# Side-chain replacements in a minibinder against a bacterial parvulin-like PPIase

The target was a bacterial parvulin-like PPIase: MADQVGAAHILLMYAGSARSTATRSKEEALQQIKDMKTEIDNGADFGELAQQHSDCPSGASGGDLGTFGRGQMVPEFEQAAFSMEVGATSDVVETDFGYHLIQRTA

The starting binder was: SHNHGHGFYLIEALLFMLEKYREYLRLRMSREERLRKIRRDAIRHLMEKGLSRREAERIIRLAMRFLREWVEAAER

Structure prediction before any mutation:
């Protein structure tokens, strides 16, 4: 049982979310992140989608956030990452920054 | 915050730094000068949110690695 996990994420921001320069609406961001989840479930590569679409600088590295223990990430991330099998991708997670997909990488 | 892990602020820091990188491209300075200014401003930003300097520096050290990779990819 790991006391640390590795995770990657894709972030889609929307107009009005924290620190956003995105022009897409909240509703558009939600639909787009849901579509990405479907693509990933159908075999698309998470890291490539992160590079193409993520609004976070980590997208350039396939969305990688490194490894962390409990208490080291936003609660929504921690809950998703520690509950998933390695390789799994979460359902959509909302934070103040926008909508995320989270993949457990280790 | 005293009770939060440093990963809570990593995403905050990355998004802050991306915003500042884009803003500071308008300034007449070298890439390294710009990155140093961003580092200082990001440390201050996290300290304003309640982190100690040591905590902020630890998070920003990691965040700067991601930012540099992002900048290199964007400039290719």
């Amino acid at each position: 049982m790991a006391d640390q996990v590795g995770a990657a994420h894709i972030l889609l921001m929307y107009a009005g979310s924290a620190r956003s320069t995105a022009t897409r609406s909240k509703e558009e961001a939600l639909q787009q992140i849901k579509d990405m989840k479907t693509e990933i479930d159908n075999g698309a590569d998470f890291g490539e989608l992160a590079q193409q679409h993520s609004d976070c600088p980590s997208g350039a590295s396939g969305g990688d956030l490194g490894t962390f223990g409990r208490g080291q990430m936003v609660p929504e991330f921690e809950q998703a990452a520690f509950s998933m099998e390695v390789g799994a991708t979460s359902d959509v997670v909302e934070t103040d920054f926008g909508y995320h997909l989270i993949q457990r990488t280790a | 915050s005293h009770n939060h892990g440093h990963g809570f602020y990593l995403i905050e820091a990355l998004l802050f730094m991306l915003e500042k990188y884009r803003e500071y491209l308008r300034l007449r300075m070298s890439r390294e000068e710009r990155l140093r200014k961003i580092r200082r401003d990001a440390i201050r930003h996290l300290m304003e949110k309640g982190l100690s300097r040591r905590e902020a520096e630890r998070i920003i050290r990691l965040a700067m690695r991601f930012l540099r990779e992002w900048v290199e990819a964007a400039e290719r």

Every structure and binding effect described here was computed, and none was measured.

## p.Phe16Tyr

The predicted effect of p.Phe16Tyr on binding was neutral relative to the starting design, which served as the reference. In the binder's first helix, Phe16 lay against Arg19 in a target loop, and tyrosine did the same. The added hydroxyl found no partner on the target, and phenylalanine was retained.

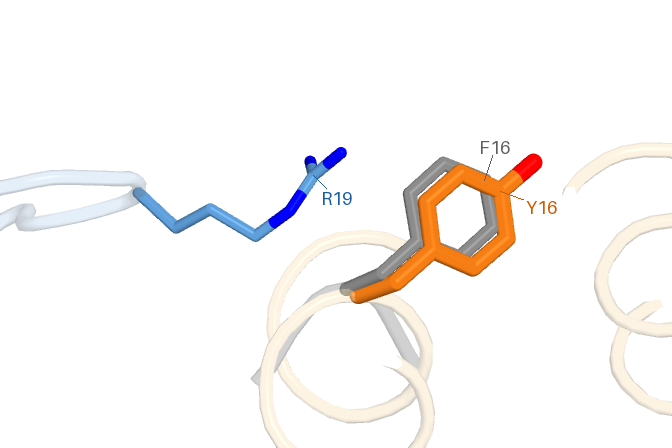
The p.Phe16Tyr site beside target Arg19, with the old side chain in gray, the new one in orange and the target in blue. These views use one predicted model apiece and draw its polar contacts as dashes; the text goes by what most predictions agree on, which may be fewer bonds.

## p.Leu10Tyr

Set against the reference, p.Leu10Tyr was predicted to bind worse. Leu10, in the binder's first helix, only grazed target Leu65. The variant could not be placed on the target with confidence, so its contacts offered no explanation, although a large ring may have lacked room there. Leucine was kept.

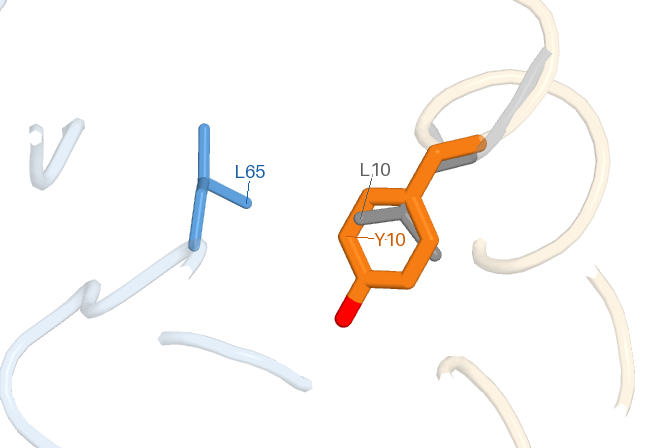
The p.Leu10Tyr variant laid onto the pose of the reference, near target Leu65.

## p.His45Glu

Carrying p.His45Glu, the binder was expected to bind no differently from the reference. In its second helix, a hydrogen bond from His45 to target Arg19 became a salt bridge, and binder Glu12 gained a packing contact with that arginine. However, binder Lys49 now sat near Arg19 too, and repulsion between these positive charges may have offset the attraction. The replacement was not adopted.

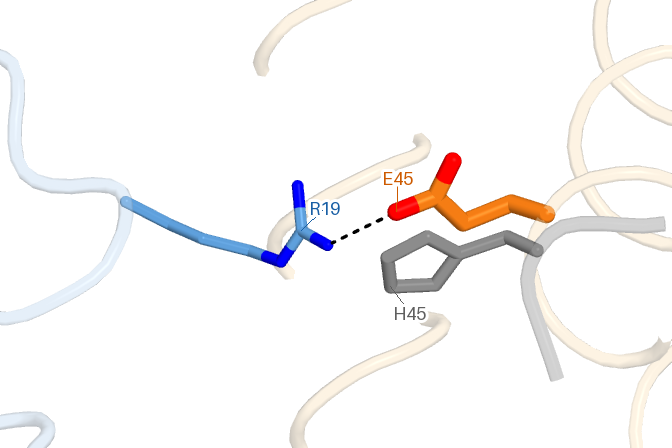
The p.His45Glu site with target Arg19.

## p.Phe16Met

The replacement p.Phe16Met could be regarded as neutral for predicted binding. Methionine rested against target Arg19 as phenylalanine had, which suggested that this contact did not require an aromatic ring. The reference was unchanged.

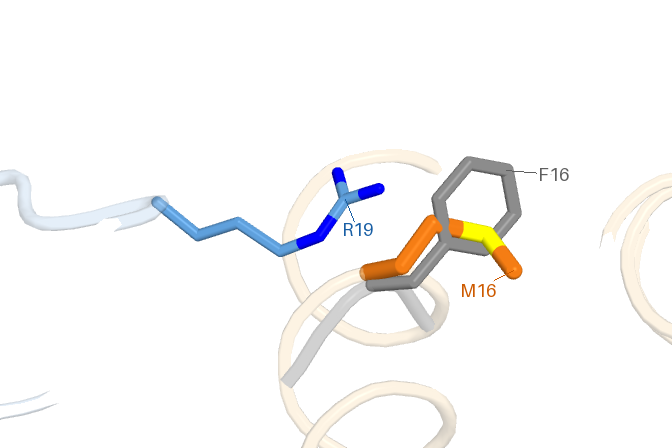
The p.Phe16Met site with target Arg19.

## p.Phe8Trp

The computed outcome for p.Phe8Trp, compared with the reference, was a wash. Phe8, in the binder's first helix, touched target Val74. Tryptophan kept that contact and reached target Phe97, while its backbone formed a hydrogen bond with the backbone of target Gln72. The added contacts brought no evident benefit, and phenylalanine stayed.

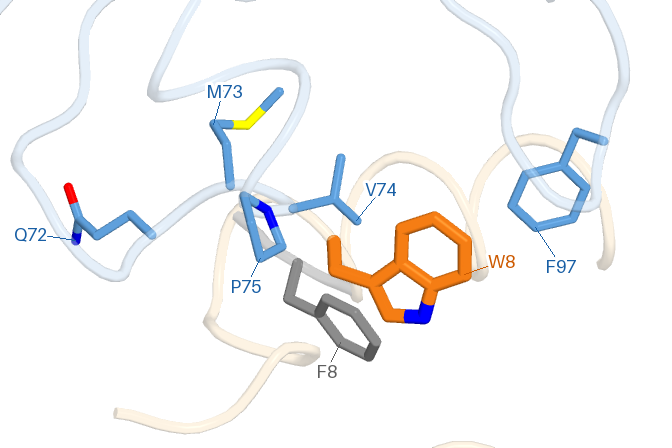
The p.Phe8Trp site with target Gln72, Met73, Val74, Pro75 and Phe97.

## p.His45Tyr

The effect of p.His45Tyr on modelled binding was neutral. Like histidine, tyrosine formed a hydrogen bond to target Arg19, and it also leaned against that residue. Meanwhile, binder Glu12 lost its salt bridge to the same arginine, so one interaction may simply have been traded for another. His45 was retained.

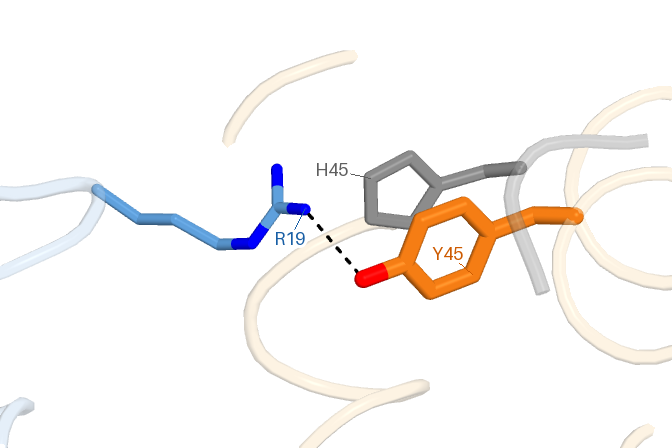
The p.His45Tyr site with target Arg19.

## p.Phe16Trp

Against the reference, p.Phe16Trp came out equivalent in predicted binding. The larger ring preserved the contact with target Arg19, while binder His45 lost its hydrogen bond to that residue. The site apparently tolerated extra bulk without rewarding it, and the replacement was set aside.

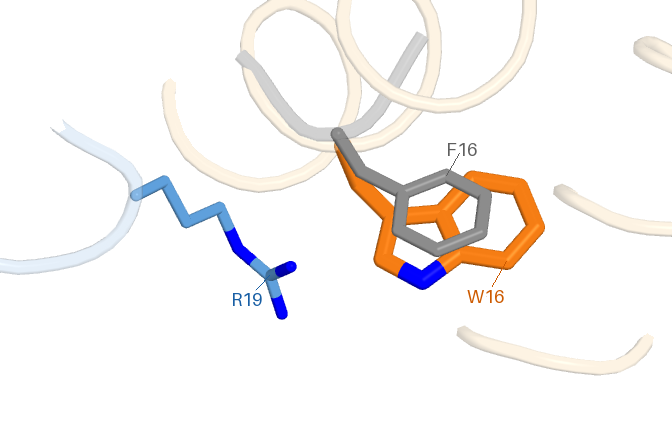
The p.Phe16Trp site with target Arg19.

## p.Phe16Gln

With p.Phe16Gln, the binder was predicted to be about as strong as the reference. Glutamine, although polar, lay against target Arg19 just as phenylalanine had. Aromatic, sulfur-containing and amide side chains had all fared alike, suggesting that this contact depended little on their chemistry. The starting design remained the reference.

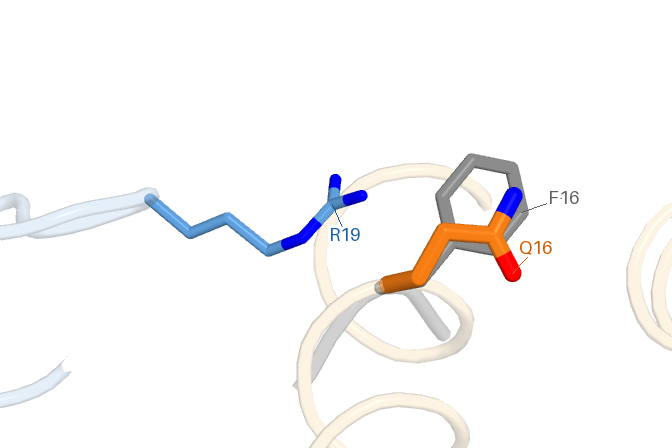
The p.Phe16Gln site with target Arg19.

## p.Phe66Ile

The replacement p.Phe66Ile amounted to a large upgrade in predicted binding. In the binder's third helix, Phe66 had lain against target Asp64 and Leu65, whereas isoleucine met Ser58 in a target helix. Elsewhere, binder Leu10 gained contact with target Phe68, and binder Leu15 lost contact with target Cys56.

One plausible reading was that the smaller, branched side chain let the binder settle more comfortably than the broad, rigid ring had allowed. Both residues are hydrophobic, so shape probably mattered more than polarity. This variant became the reference.

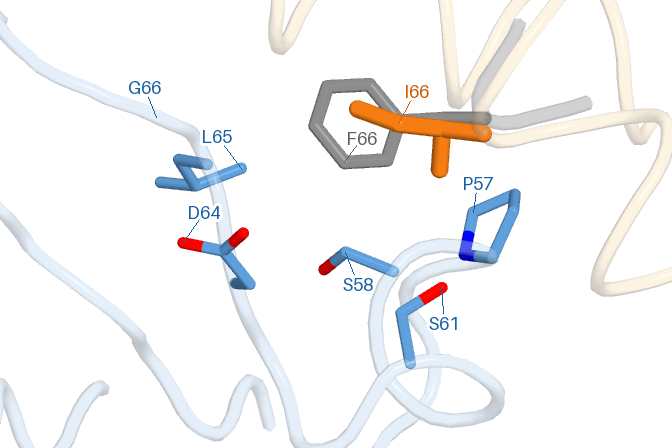
The p.Phe66Ile site with target Pro57, Ser58, Ser61, Asp64, Leu65 and Gly66.

## p.Glu69Asp

Compared with the new reference, p.Glu69Asp gave neither gain nor loss in computed binding. Glu69, in the binder's third helix, formed a hydrogen bond to target Ser61. Aspartate, with the same charge on a shorter arm, still reached the serine, which probably explained the tie. Glutamate was kept.

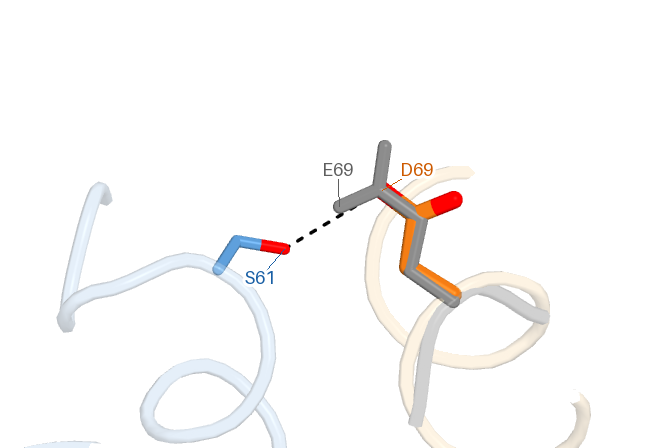
The p.Glu69Asp site with target Ser61.

## p.Trp70Lys

The predicted effect of p.Trp70Lys on binding was detrimental. Trp70, in the binder's third helix, covered Pro57 and Ala60 on a helical part of the target. Lysine touched the same residues, so the identity of the partners did not explain the loss. A slender, charged chain presumably covered this nonpolar patch less well than a flat indole ring. Tryptophan stayed.

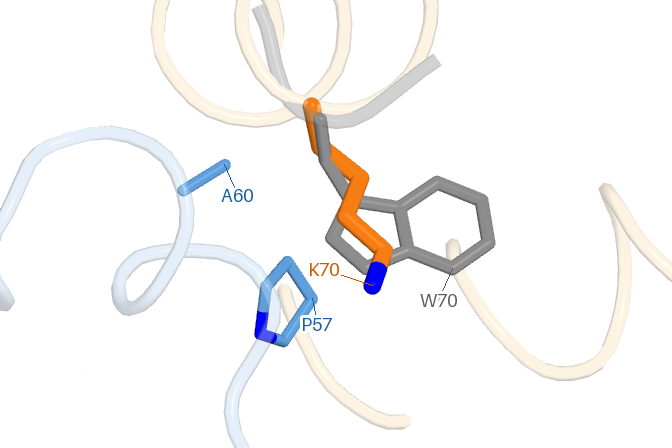
The p.Trp70Lys site with target Pro57 and Ala60.

## p.Leu18Phe

Set beside the reference, p.Leu18Phe was far worse in modelled binding. Leu18, in the binder's first helix, rested on target Pro57. Phenylalanine also did so, but the binder shifted on the target. Binder Leu14 lost its own contact with Pro57, binder His6 parted from target Gln72, and the backbone hydrogen bond between binder Gly7 and Gln72 disappeared.

The ring was probably too bulky to fit without displacing the helix, with consequences several turns away. Leucine was retained.

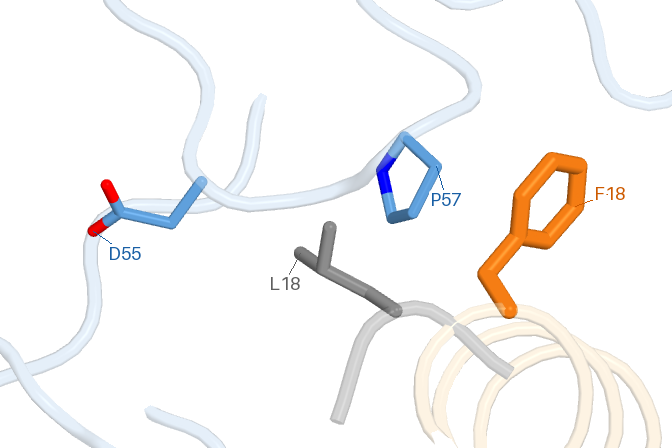
The p.Leu18Phe site with target Asp55 and Pro57.

## p.Leu15Glu

Carrying p.Leu15Glu, the binder was expected to be much weaker than the reference. Leu15, in its first helix, nestled among target Leu11, Met13, Arg19 and Phe97. Glutamate kept the other contacts but lost target Leu11, and it formed no salt bridge with Arg19. Binder His6 and Gly7 again lost their interactions with target Gln72.

The likely cost was that of drawing a carboxylate out of water into a largely hydrophobic site without compensation. The replacement was discarded.

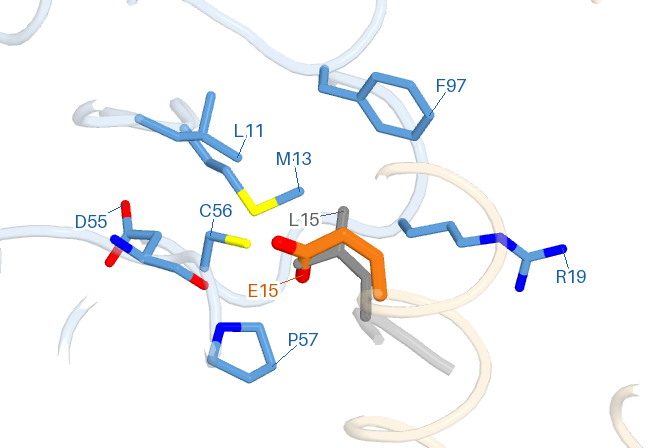
The p.Leu15Glu site with target Leu11, Met13, Arg19, Asp55, Cys56, Pro57 and Phe97.

## p.Gly7Gln

The replacement p.Gly7Gln counted as an upgrade to predicted binding. Near the start of the binder's first helix, Gly7 had offered only a backbone hydrogen bond to target Gln72. Glutamine preserved that bond, extended among target Leu65, Phe68, Met73 and Phe77, and formed a hydrogen bond to the backbone of target Val74. Binder Leu15 regained contact with target Cys56, while binder His6 lost its packing against target Gln72.

Glutamine appeared to fill a hydrophobic pocket that glycine had left empty, with the target backbone supplying a partner for its polar tip. It was carried forward alongside Ile66 in the new reference.

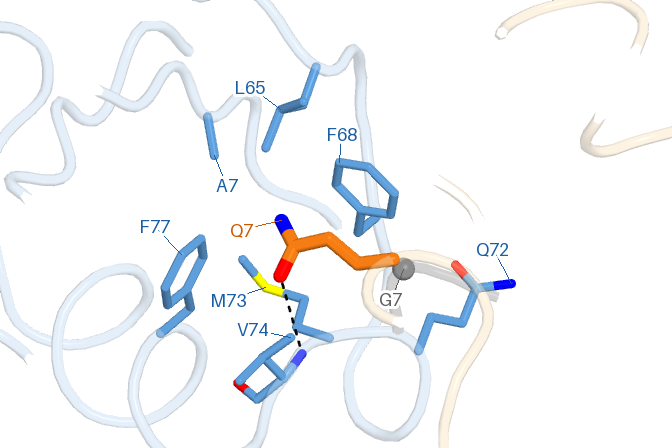
The p.Gly7Gln site with target Ala7, Leu65, Phe68, Gln72, Met73, Val74 and Phe77.

## p.Leu62Gln

With that reference as the point of comparison, the predicted outcome for p.Leu62Gln was a wash. Leu62, in the binder's third helix, made only glancing contact with target Leu65, whereas glutamine formed a hydrogen bond to that residue's backbone. Such a bond may do little more than replace bonds to water. Leucine was kept.

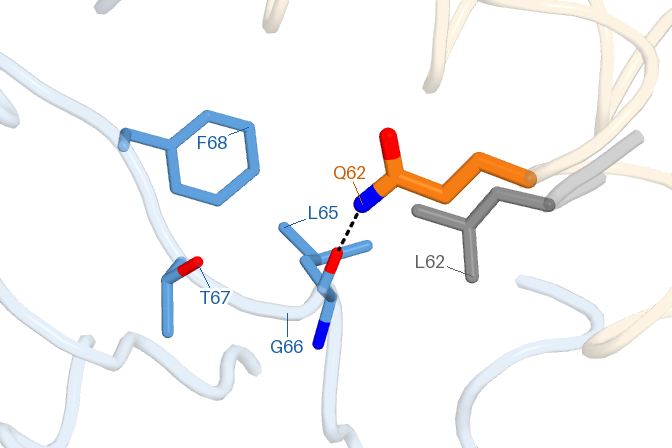
The p.Leu62Gln site with target Leu65, Gly66, Thr67 and Phe68.

## p.Trp70Val

The effect of p.Trp70Val on computed binding was strongly detrimental. Valine kept tryptophan's contact with target Ala60 but no longer reached target Pro57. Binder Ile11 lost target Leu65 and Phe77, and binder Leu14 lost target Cys56. New contacts from binder His6, Leu15 and Leu62, to target Gln72, Pro57 and Phe68 respectively, did not compensate.

Together with the lysine variant, this suggested that position 70 needed a broad surface, and that neither length nor hydrophobicity alone sufficed. Trp70 was retained.

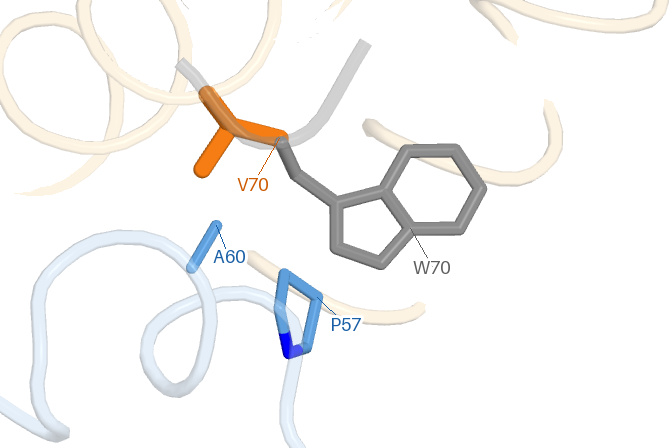
The p.Trp70Val site with target Pro57 and Ala60.

## p.Glu12Tyr

Relative to the reference, p.Glu12Tyr was predicted to bind worse. Glu12, in the binder's first helix, formed a salt bridge with target Arg19. Tyrosine substituted a hydrogen bond and lay against both Arg19 and target Phe97. Elsewhere, binder Gln7 lost contact with target Leu65, and binder Leu15 with target Cys56.

The missing charge pair may have contributed, but the same bridge had vanished without net penalty in p.His45Tyr, so the loosened packing probably mattered too. Glutamate stayed.

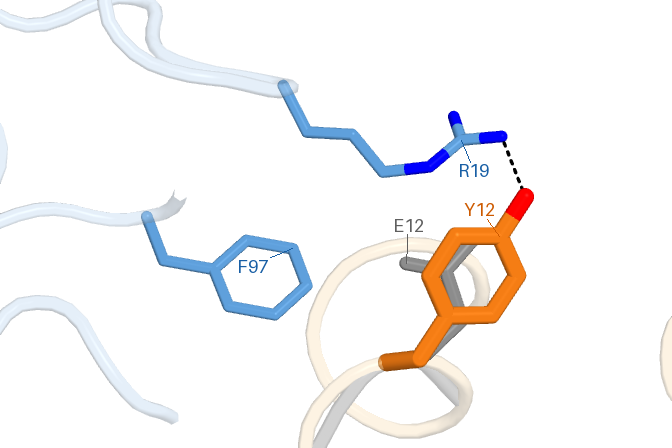
The p.Glu12Tyr site with target Arg19 and Phe97.

## p.Glu12Pro

With p.Glu12Pro, the binder was expected to be weaker than the reference. Proline touched target Phe97 but gave up the salt bridge to target Arg19. Binder His6 lost a backbone hydrogen bond to target Gln72, and binder Gln7 lost contact with target Leu65 and Phe68.

As with tyrosine, loss of the charge coincided with poorer seating of Gln7, and both may have contributed. Proline, which lacks a backbone amide hydrogen, may also have strained the helix. The reference was unchanged.

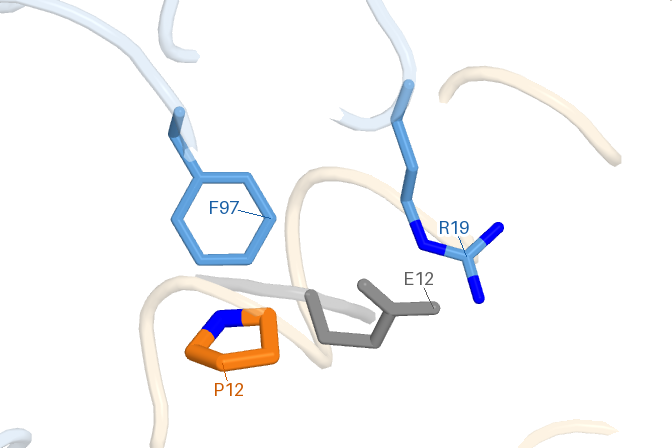
The p.Glu12Pro site with target Arg19 and Phe97.

## The resulting design: p.Gly7Gln/p.Phe66Ile

The best design carried p.Gly7Gln/p.Phe66Ile. It was predicted to bind far better than the starting binder, and its interface was modelled with confidence.

Its sequence was: SHNHGHQFYLIEALLFMLEKYREYLRLRMSREERLRKIRRDAIRHLMEKGLSRREAERIIRLAMRILREWVEAAER

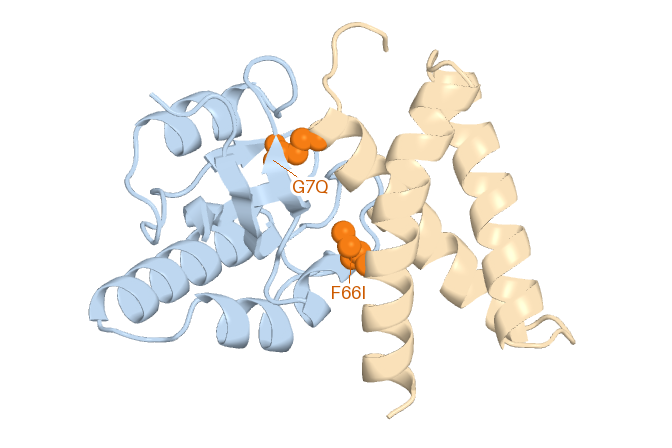
The whole complex, with the target in pale blue, the binder in pale orange and the side chains of p.Gly7Gln/p.Phe66Ile as orange spheres.

## What the target asked of a binder

The predictions favored a first helix closely fitted to the target's hydrophobic surface. At binder position 7, they preferred glutamine to glycine, apparently because it both filled a pocket and bonded to the backbone of target Val74. Binder Ile11, which was never varied, lay against target His9, Leu65, Phe77 and Phe97. Leucine was preferred to a charged residue at binder position 15, and to aromatic residues at positions 10 and 18.

In the third helix, the predictions favored compact isoleucine at position 66, beside target Pro57 and Ser58, and broad tryptophan at position 70, over target Pro57 and Ala60. Around target Arg19, they favored keeping glutamate at binder position 12, while positions 16 and 45 tolerated every replacement tried. The single alternatives at binder positions 8, 62 and 69 were also neutral, even where they added a hydrogen bond.

The heaviest predicted penalties came from a negative charge at binder position 15, extra bulk at 18 and a small side chain at 70. Tyrosine at 10, tyrosine or proline at 12 and lysine at 70 were also disfavored.